Ranking nanobody variants against a Bacillales decarboxylase

The target is an S-adenosylmethionine decarboxylase or arginine decarboxylase from Bacillales.

Target sequence, possibly a single domain: MYKRILHDGKLCYGKHAMFHLVNCNEHILSIEAVQTFITALVQEIKMVAFGGCQCFRFGEGDEIGLSGVQLIYTSSITIHTNDLHREGYLDVFSCKDFSEDQVTDSINKFFLPERVECQTIFRE

Starting nanobody, numbered sequentially along the chain: ELQLVESGGGLVQAGGSLTVSCAASGRIFSFLGIGWSRQAPGKERELVAGITFDGRTKYADSVKGRFTISRDNAKNTLYLQMNSLKPEDTAMYYCAAWIGFGTELISVERAQYWGQGTQVTVSG

Predicted starting complex, target first:
Amino acid sequence: MYKRILHDGKLCYGKHAMFHLVNCNEHILSIEAVQTFITALVQEIKMVAFGGCQCFRFGEGDEIGLSGVQLIYTSSITIHTNDLHREGYLDVFSCKDFSEDQVTDSINKFFLPERVECQTIFRE
Amino acid sequence: ELQLVESGGGLVQAGGSLTVSCAASGRIFSFLGIGWSRQAPGKERELVAGITFDGRTKYADSVKGRFTISRDNAKNTLYLQMNSLKPEDTAMYYCAAWIGFGTELISVERAQYWGQGTQVTVSG
């Protein structure tokens, strides 16, 4: 039960999908929009939130953006954004399997990025 | 926090028309699915119509072709145009909102925000 994600014939602890959101709409600039997105995403990938979604704006100059974190019972979701470039870096780390395609679809619907790039690593 | 306030209810003759409105307070309105449910005396609350944040709609079979849902995100307002009204449309009409991206999530059971209701009475 501890290691329950099967990948290439090996049981792994967790799946870590990293998403790069390029050239998003104005939702990427709003704390409330980002919080709403993460809350909806937790439901879409059939996870259960632990506590509220925290999201704050900070940084200086060209680095100003949002950082959001949502604990889930199976680990965490985080997002970091950049205001100037309208880019986002979303991480979904979970010991319960999930669909990268569902995450990508949610990103496309809500942020309307020019493109989404995804890389997945399995944590032994 | 989101607050929902319905208005526009009243008495109308069978065959007539009525528009009910829902005013929302809060910046998250444009990110939510939103819609209408109704409850007749002695009956369970039922979904009437819903509309996703990006404009996709869902209608109960009993109102298809007669009712039209729309939203104005700039005014934080949801509308229900009710035409060809029948006595069985008599009910308290409630505005409701959902966090999520698809119409499949629009249901009475999944509503996360509710208004206080507006009465619609159809005579004849």

All structures and binding effects here, however plausible, are computed predictions rather than measurements.

What does G102S, in the nanobody's CDR3, do to the starting design?

Result: The predicted effect is neutral, so the start remains the reference, meaning the best design so far. Glycine has no steady partner, and serine only grazes target E44. Binder F101 gains a backbone hydrogen bond to E44 and binder E104 no longer sits near that like charge, but binder I28 loses contact with target E32. These shifts may cancel out.

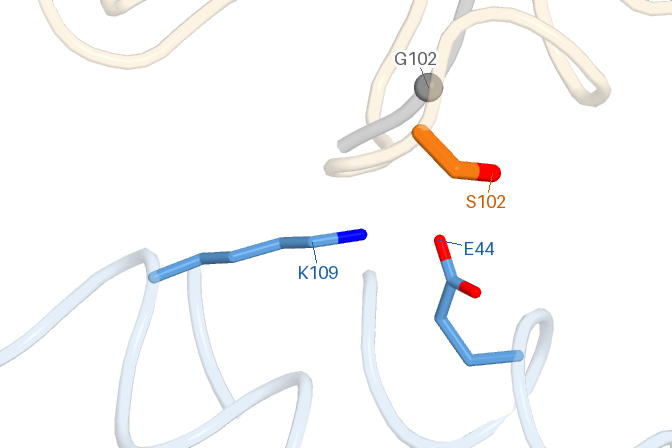
G102S near target E44 and K109, with the old side chain gray, the new one orange and target residues blue. The close-ups each come from a single predicted structure, whose polar contacts are dashed; only those that persist from model to model count as bonds in the text.

How does F31L, in CDR1, compare?

Result: The predicted effect is negative. Binder F31 rests against target H27, E32, A33, T36 and F110, and the leucine variant cannot be placed reliably. Leucine is hydrophobic too, but probably covers this helical patch less well than a flat ring.

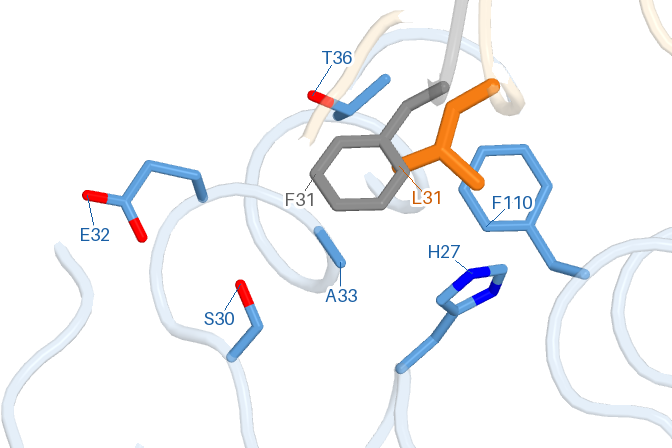
F31L among target H27, E32, A33, T36 and F110.

What about F53D, in CDR2?

Result: This step has a strongly negative predicted effect. Binder F53 lies against target K109 and F110, whereas aspartate yields no dependable complex. An acid might seem a good partner for lysine, but the site appears to favor nonpolar contact with the lysine's carbon chain and the neighboring ring.

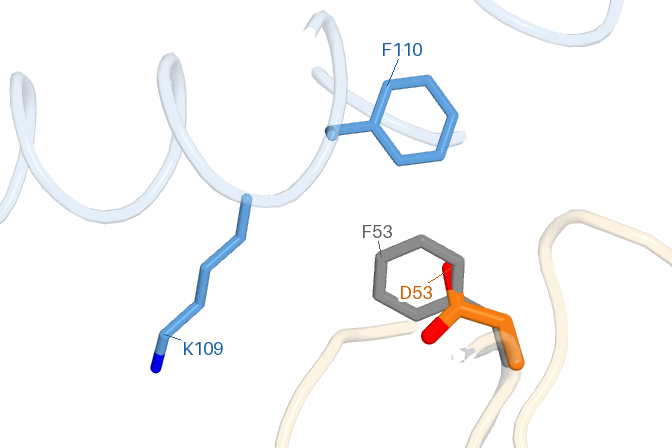
F53D laid onto the earlier design's pose, beside target K109 and F110.

What happens with F31H, in CDR1?

Result: The prediction is strongly negative, and the binder's position becomes uncertain. Histidine keeps a ring, but a smaller and more polar one, which suggests that the patch around target A33 and F110 needs hydrophobic bulk as well as flatness.

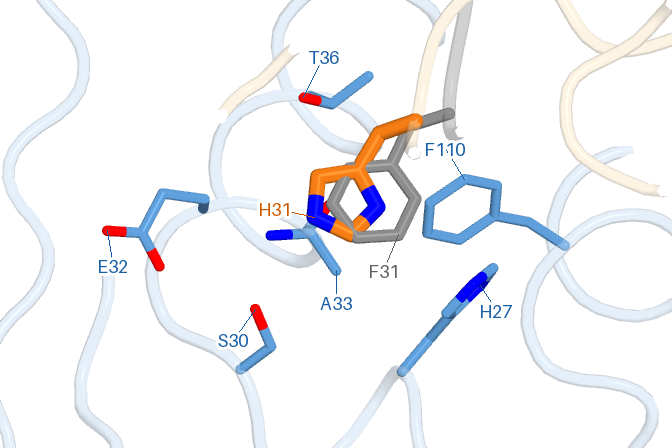
F31H with target H27, E32, A33, T36 and F110.

How does the design respond to F101K, in CDR3?

Result: The predicted effect is large and negative. Binder F101 nestles among target F37, A40, E44, S106 and F110, and with lysine no clear arrangement emerges. Any attraction to E44 probably cannot repay losing the ring and putting a charge among nonpolar groups.

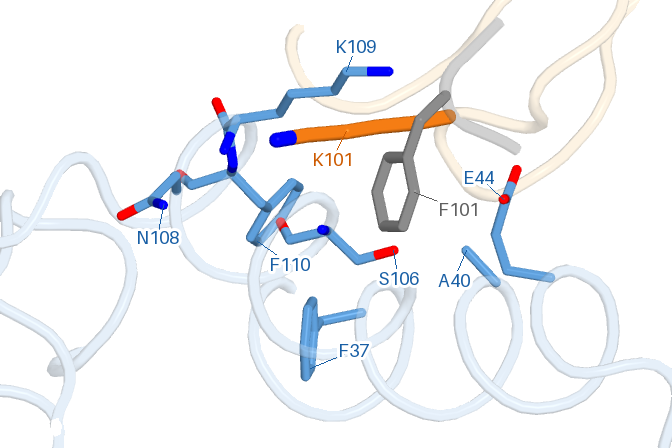
F101K overlaid on the earlier design's pose, with target F37, A40, E44, S106 and F110.

Where does I28T, in CDR1, rank?

Result: It is predicted to be about neutral and is not kept. Isoleucine leans on target E32, which threonine only brushes. Binder R27 gains a hydrogen bond to target T36, while binder F101 loses its packing against target E44. Position 28 seems to carry little of the interface.

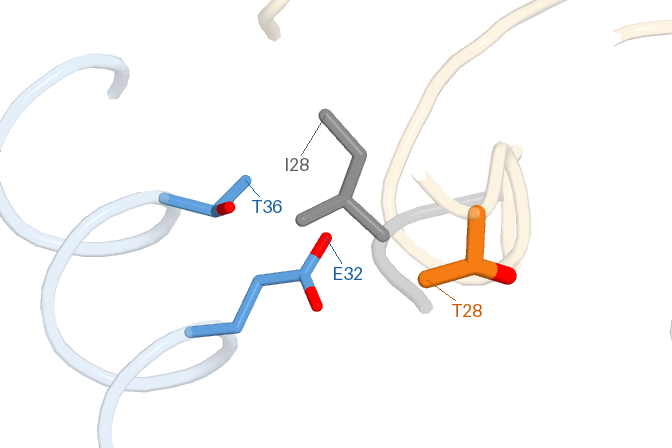
I28T beside target E32 and T36.

What comes of I28W+F53M+F101Y, one change in each CDR?

Result: Together they have a strongly negative predicted effect. The old residues touch target E32, the K109 and F110 pair, and the patch around F37, respectively. The variant has no trustworthy placement, and the loss cannot be assigned to any one change.

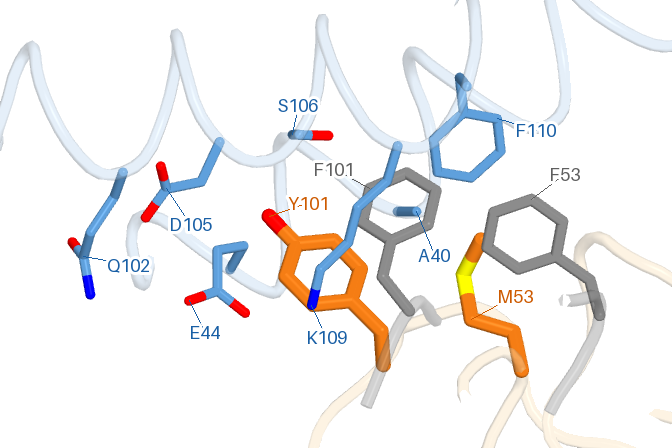
F101Y and F53M near target A40, E44, S106, K109 and F110.

And F53Y on its own, in CDR2?

Result: Its predicted effect is negative, though less so than that of aspartate. Tyrosine adds just a hydroxyl to the ring that meets target K109 and F110, yet the modelled complex becomes unreliable. The extra polarity or length may be unwelcome there.

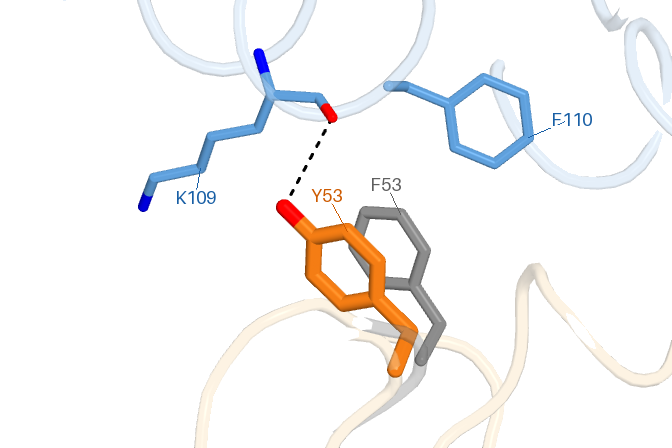
F53Y beside target K109 and F110.

What does I99A do in CDR3?

Result: The prediction is negative. Binder I99 sits against target T39 and A40, and the alanine variant finds no settled position. A lone methyl group is probably too short to cover that stretch of helix.

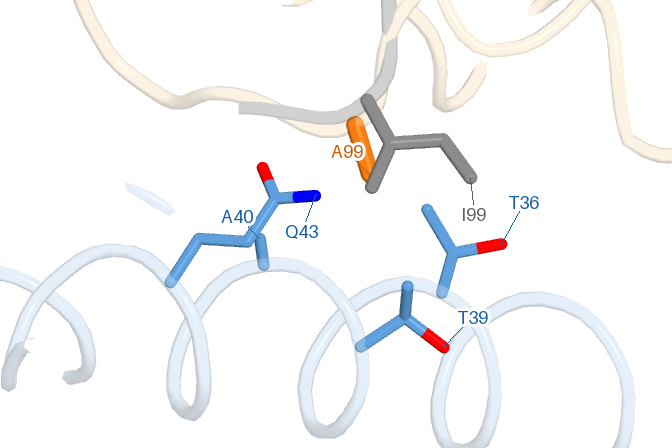
I99A with target T36, T39, A40 and Q43.

How does F101V, in the same loop, fare?

Result: A strongly negative effect is predicted, with no convincing bound arrangement. Valine is nonpolar but short, and presumably cannot span target F37, A40 and F110 as phenylalanine does. Taken with lysine, this suggests that position 101 needs size and shape as well as hydrophobicity.

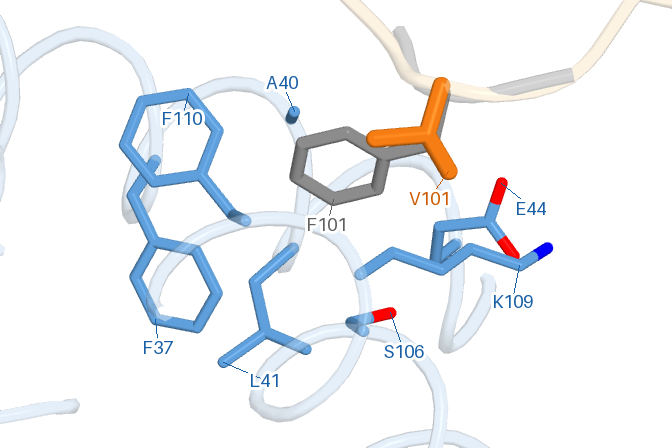
F101V superimposed on the earlier design's pose, among target F37, A40, E44, S106 and F110.

What about I99Y, also in CDR3?

Result: The predicted effect is strongly positive, and this variant becomes the reference. Tyrosine keeps isoleucine's contacts with target T39 and A40 and extends to T36, a helical turn away. Binder F101 also gains a backbone hydrogen bond to target E44, and binder L105 settles against that same glutamate. The broad ring likely covers more helix and helps seat the whole loop.

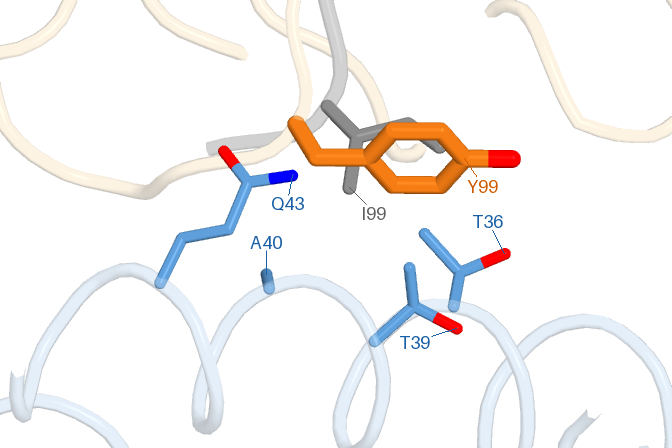
I99Y with target T36, T39, A40 and Q43.

With Y99 in place, what follows from R110Y in the binder's CDR3?

Result: This change is negative in the prediction. The arginine touches target Q43 and hydrogen-bonds to it, while tyrosine makes no lasting contact. That loss apparently outweighs a new contact between binder F101 and target K109, and the separation of binder E104 from target E44.

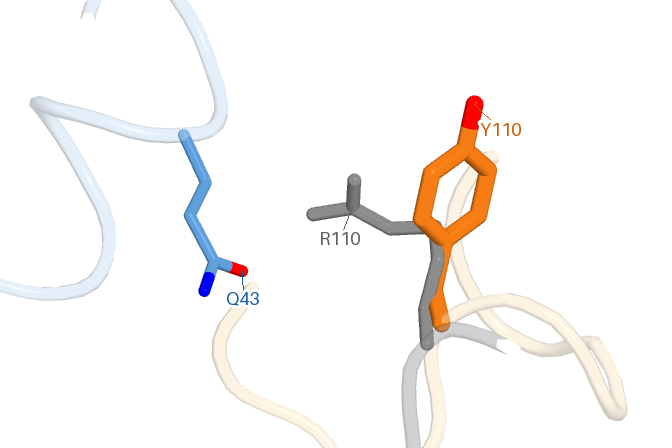
Binder R110Y near target Q43.

How does Y99M, in CDR3, compare with the reference?

Result: The predicted effect is strongly negative. Tyrosine lies across target T36, T39 and A40, whereas methionine leaves the binding geometry in doubt. A slender, flexible chain seems a poor substitute for a broad, rigid ring.

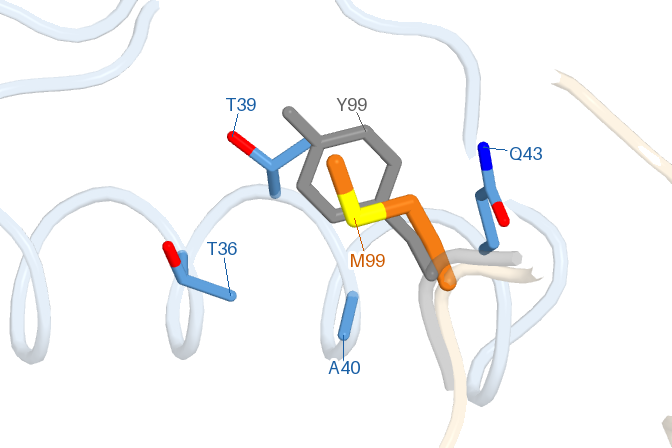
Y99M with target T36, T39, A40 and Q43.

What happens with D54G+F101L+Q112W, spanning CDR2 and CDR3?

Result: The combination has a negative predicted effect, and the nanobody sits differently. Binder position 54 has no steady partner before or after. L101 gives up phenylalanine's patch and the backbone bond to target E44, and merely skims target T39. Binder Q112 only grazes target Q43, while W112 lies against target H27 and S30. With the whole binder moved, the individual contributions cannot be separated.

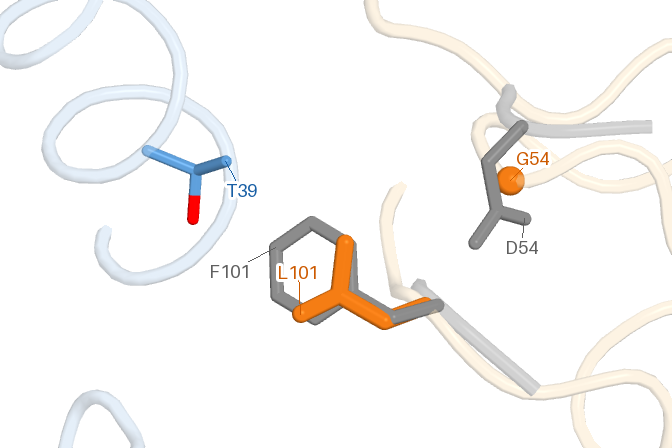
F101L and D54G, with the old binder laid onto the new pose and target T39 drawn.

What does G102S do in a CDR3 that carries Y99?

Result: Here the predicted effect is positive, and S102 joins the reference. Glycine hardly reaches target E44, but serine hydrogen-bonds to it through both backbone and side chain. Binder L105 adds contact with target Q43, and binder E104 is no longer close to E44. Since the same change is neutral alongside I99, Y99 may position the loop so that serine can form these bonds.

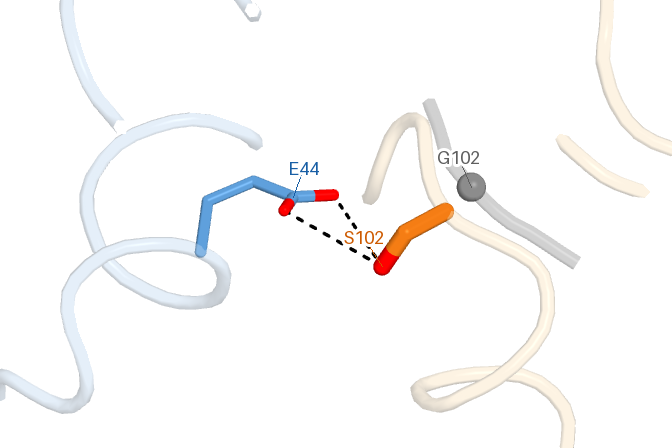
G102S beside target E44.

Where does F31Y+Y99N+S102H, across CDR1 and CDR3, land?

Result: Its predicted effect is large and negative, and no reliable complex emerges. The step alters the ring against target A33 and F110, the ring along target T39 and A40, and the serine bonded to target E44. Any or all could be responsible.

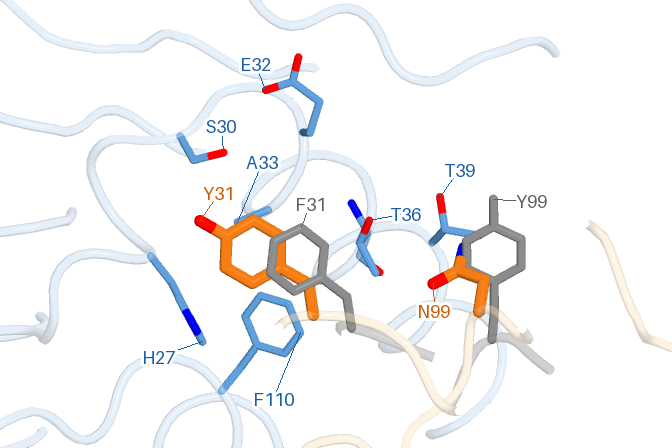
F31Y and Y99N with target H27, E32, A33, T36, T39 and F110.

What comes of R27K+R56H+T103E, one change in each CDR?

Result: The predicted effect is positive, and all three enter the reference. Binder K27 preserves arginine's contact and salt bridge with target E32. Binder R56 presses against target K109, positive against positive, whereas H56 has no steady contact. Binder position 103 has none in either form. Relief of charge repulsion is a plausible explanation, but no variant isolates it.

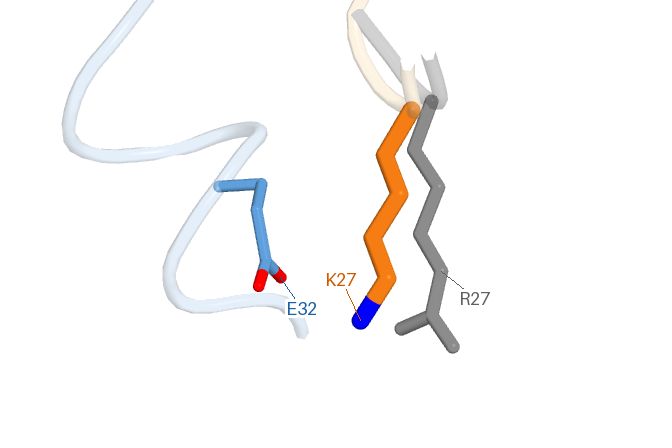
R27K beside target E32.

How does Q112H, in CDR3, fare?

Result: The prediction is essentially unchanged, and the reference stays. Neither residue holds a contact with the target in this design, which fits the neutral outcome.

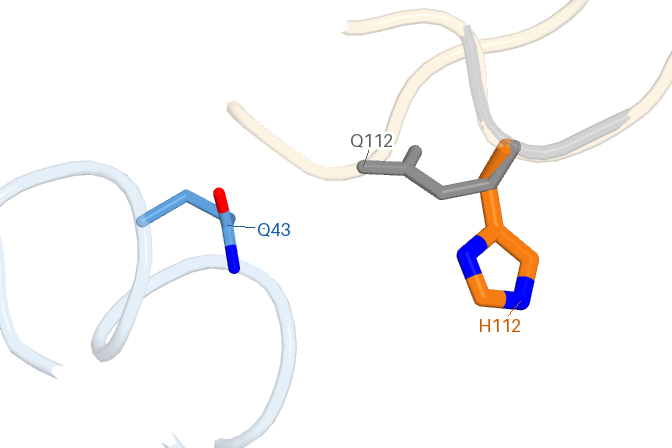
Q112H near target Q43.

The best design overall carries R27K+R56H+I99Y+G102S+T103E. It ranks far above the start, and its interface is predicted with confidence.

Its sequence: ELQLVESGGGLVQAGGSLTVSCAASGKIFSFLGIGWSRQAPGKERELVAGITFDGHTKYADSVKGRFTISRDNAKNTLYLQMNSLKPEDTAMYYCAAWYGFSEELISVERAQYWGQGTQVTVSG

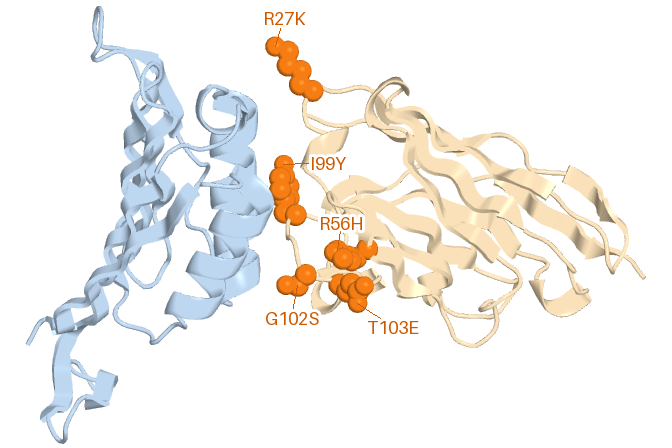
The whole final complex, with the target pale blue, the binder pale orange and side chains that differ from the start as orange spheres.

So what does this target want from a binder? The predictions favor aromatic rings laid against its helices: F31 on the patch around target A33 and F110, F53 against target K109 and F110, Y99 along target T36, T39 and A40, and F101 among target F37, A40 and F110. Around that core, they favor a positive side chain at binder position 27 for target E32 and, once Y99 is present, a serine at 102 to hydrogen-bond with target E44. Binder L105 adds contact with target Q43 and E44, and arginine is preferred to tyrosine at binder position 110.

The predictions disfavor smaller, more polar or charged replacements for the core rings, down to an added hydroxyl at position 53. Placing like charges near target K109 or E44 may also be worth avoiding, though that evidence is less direct.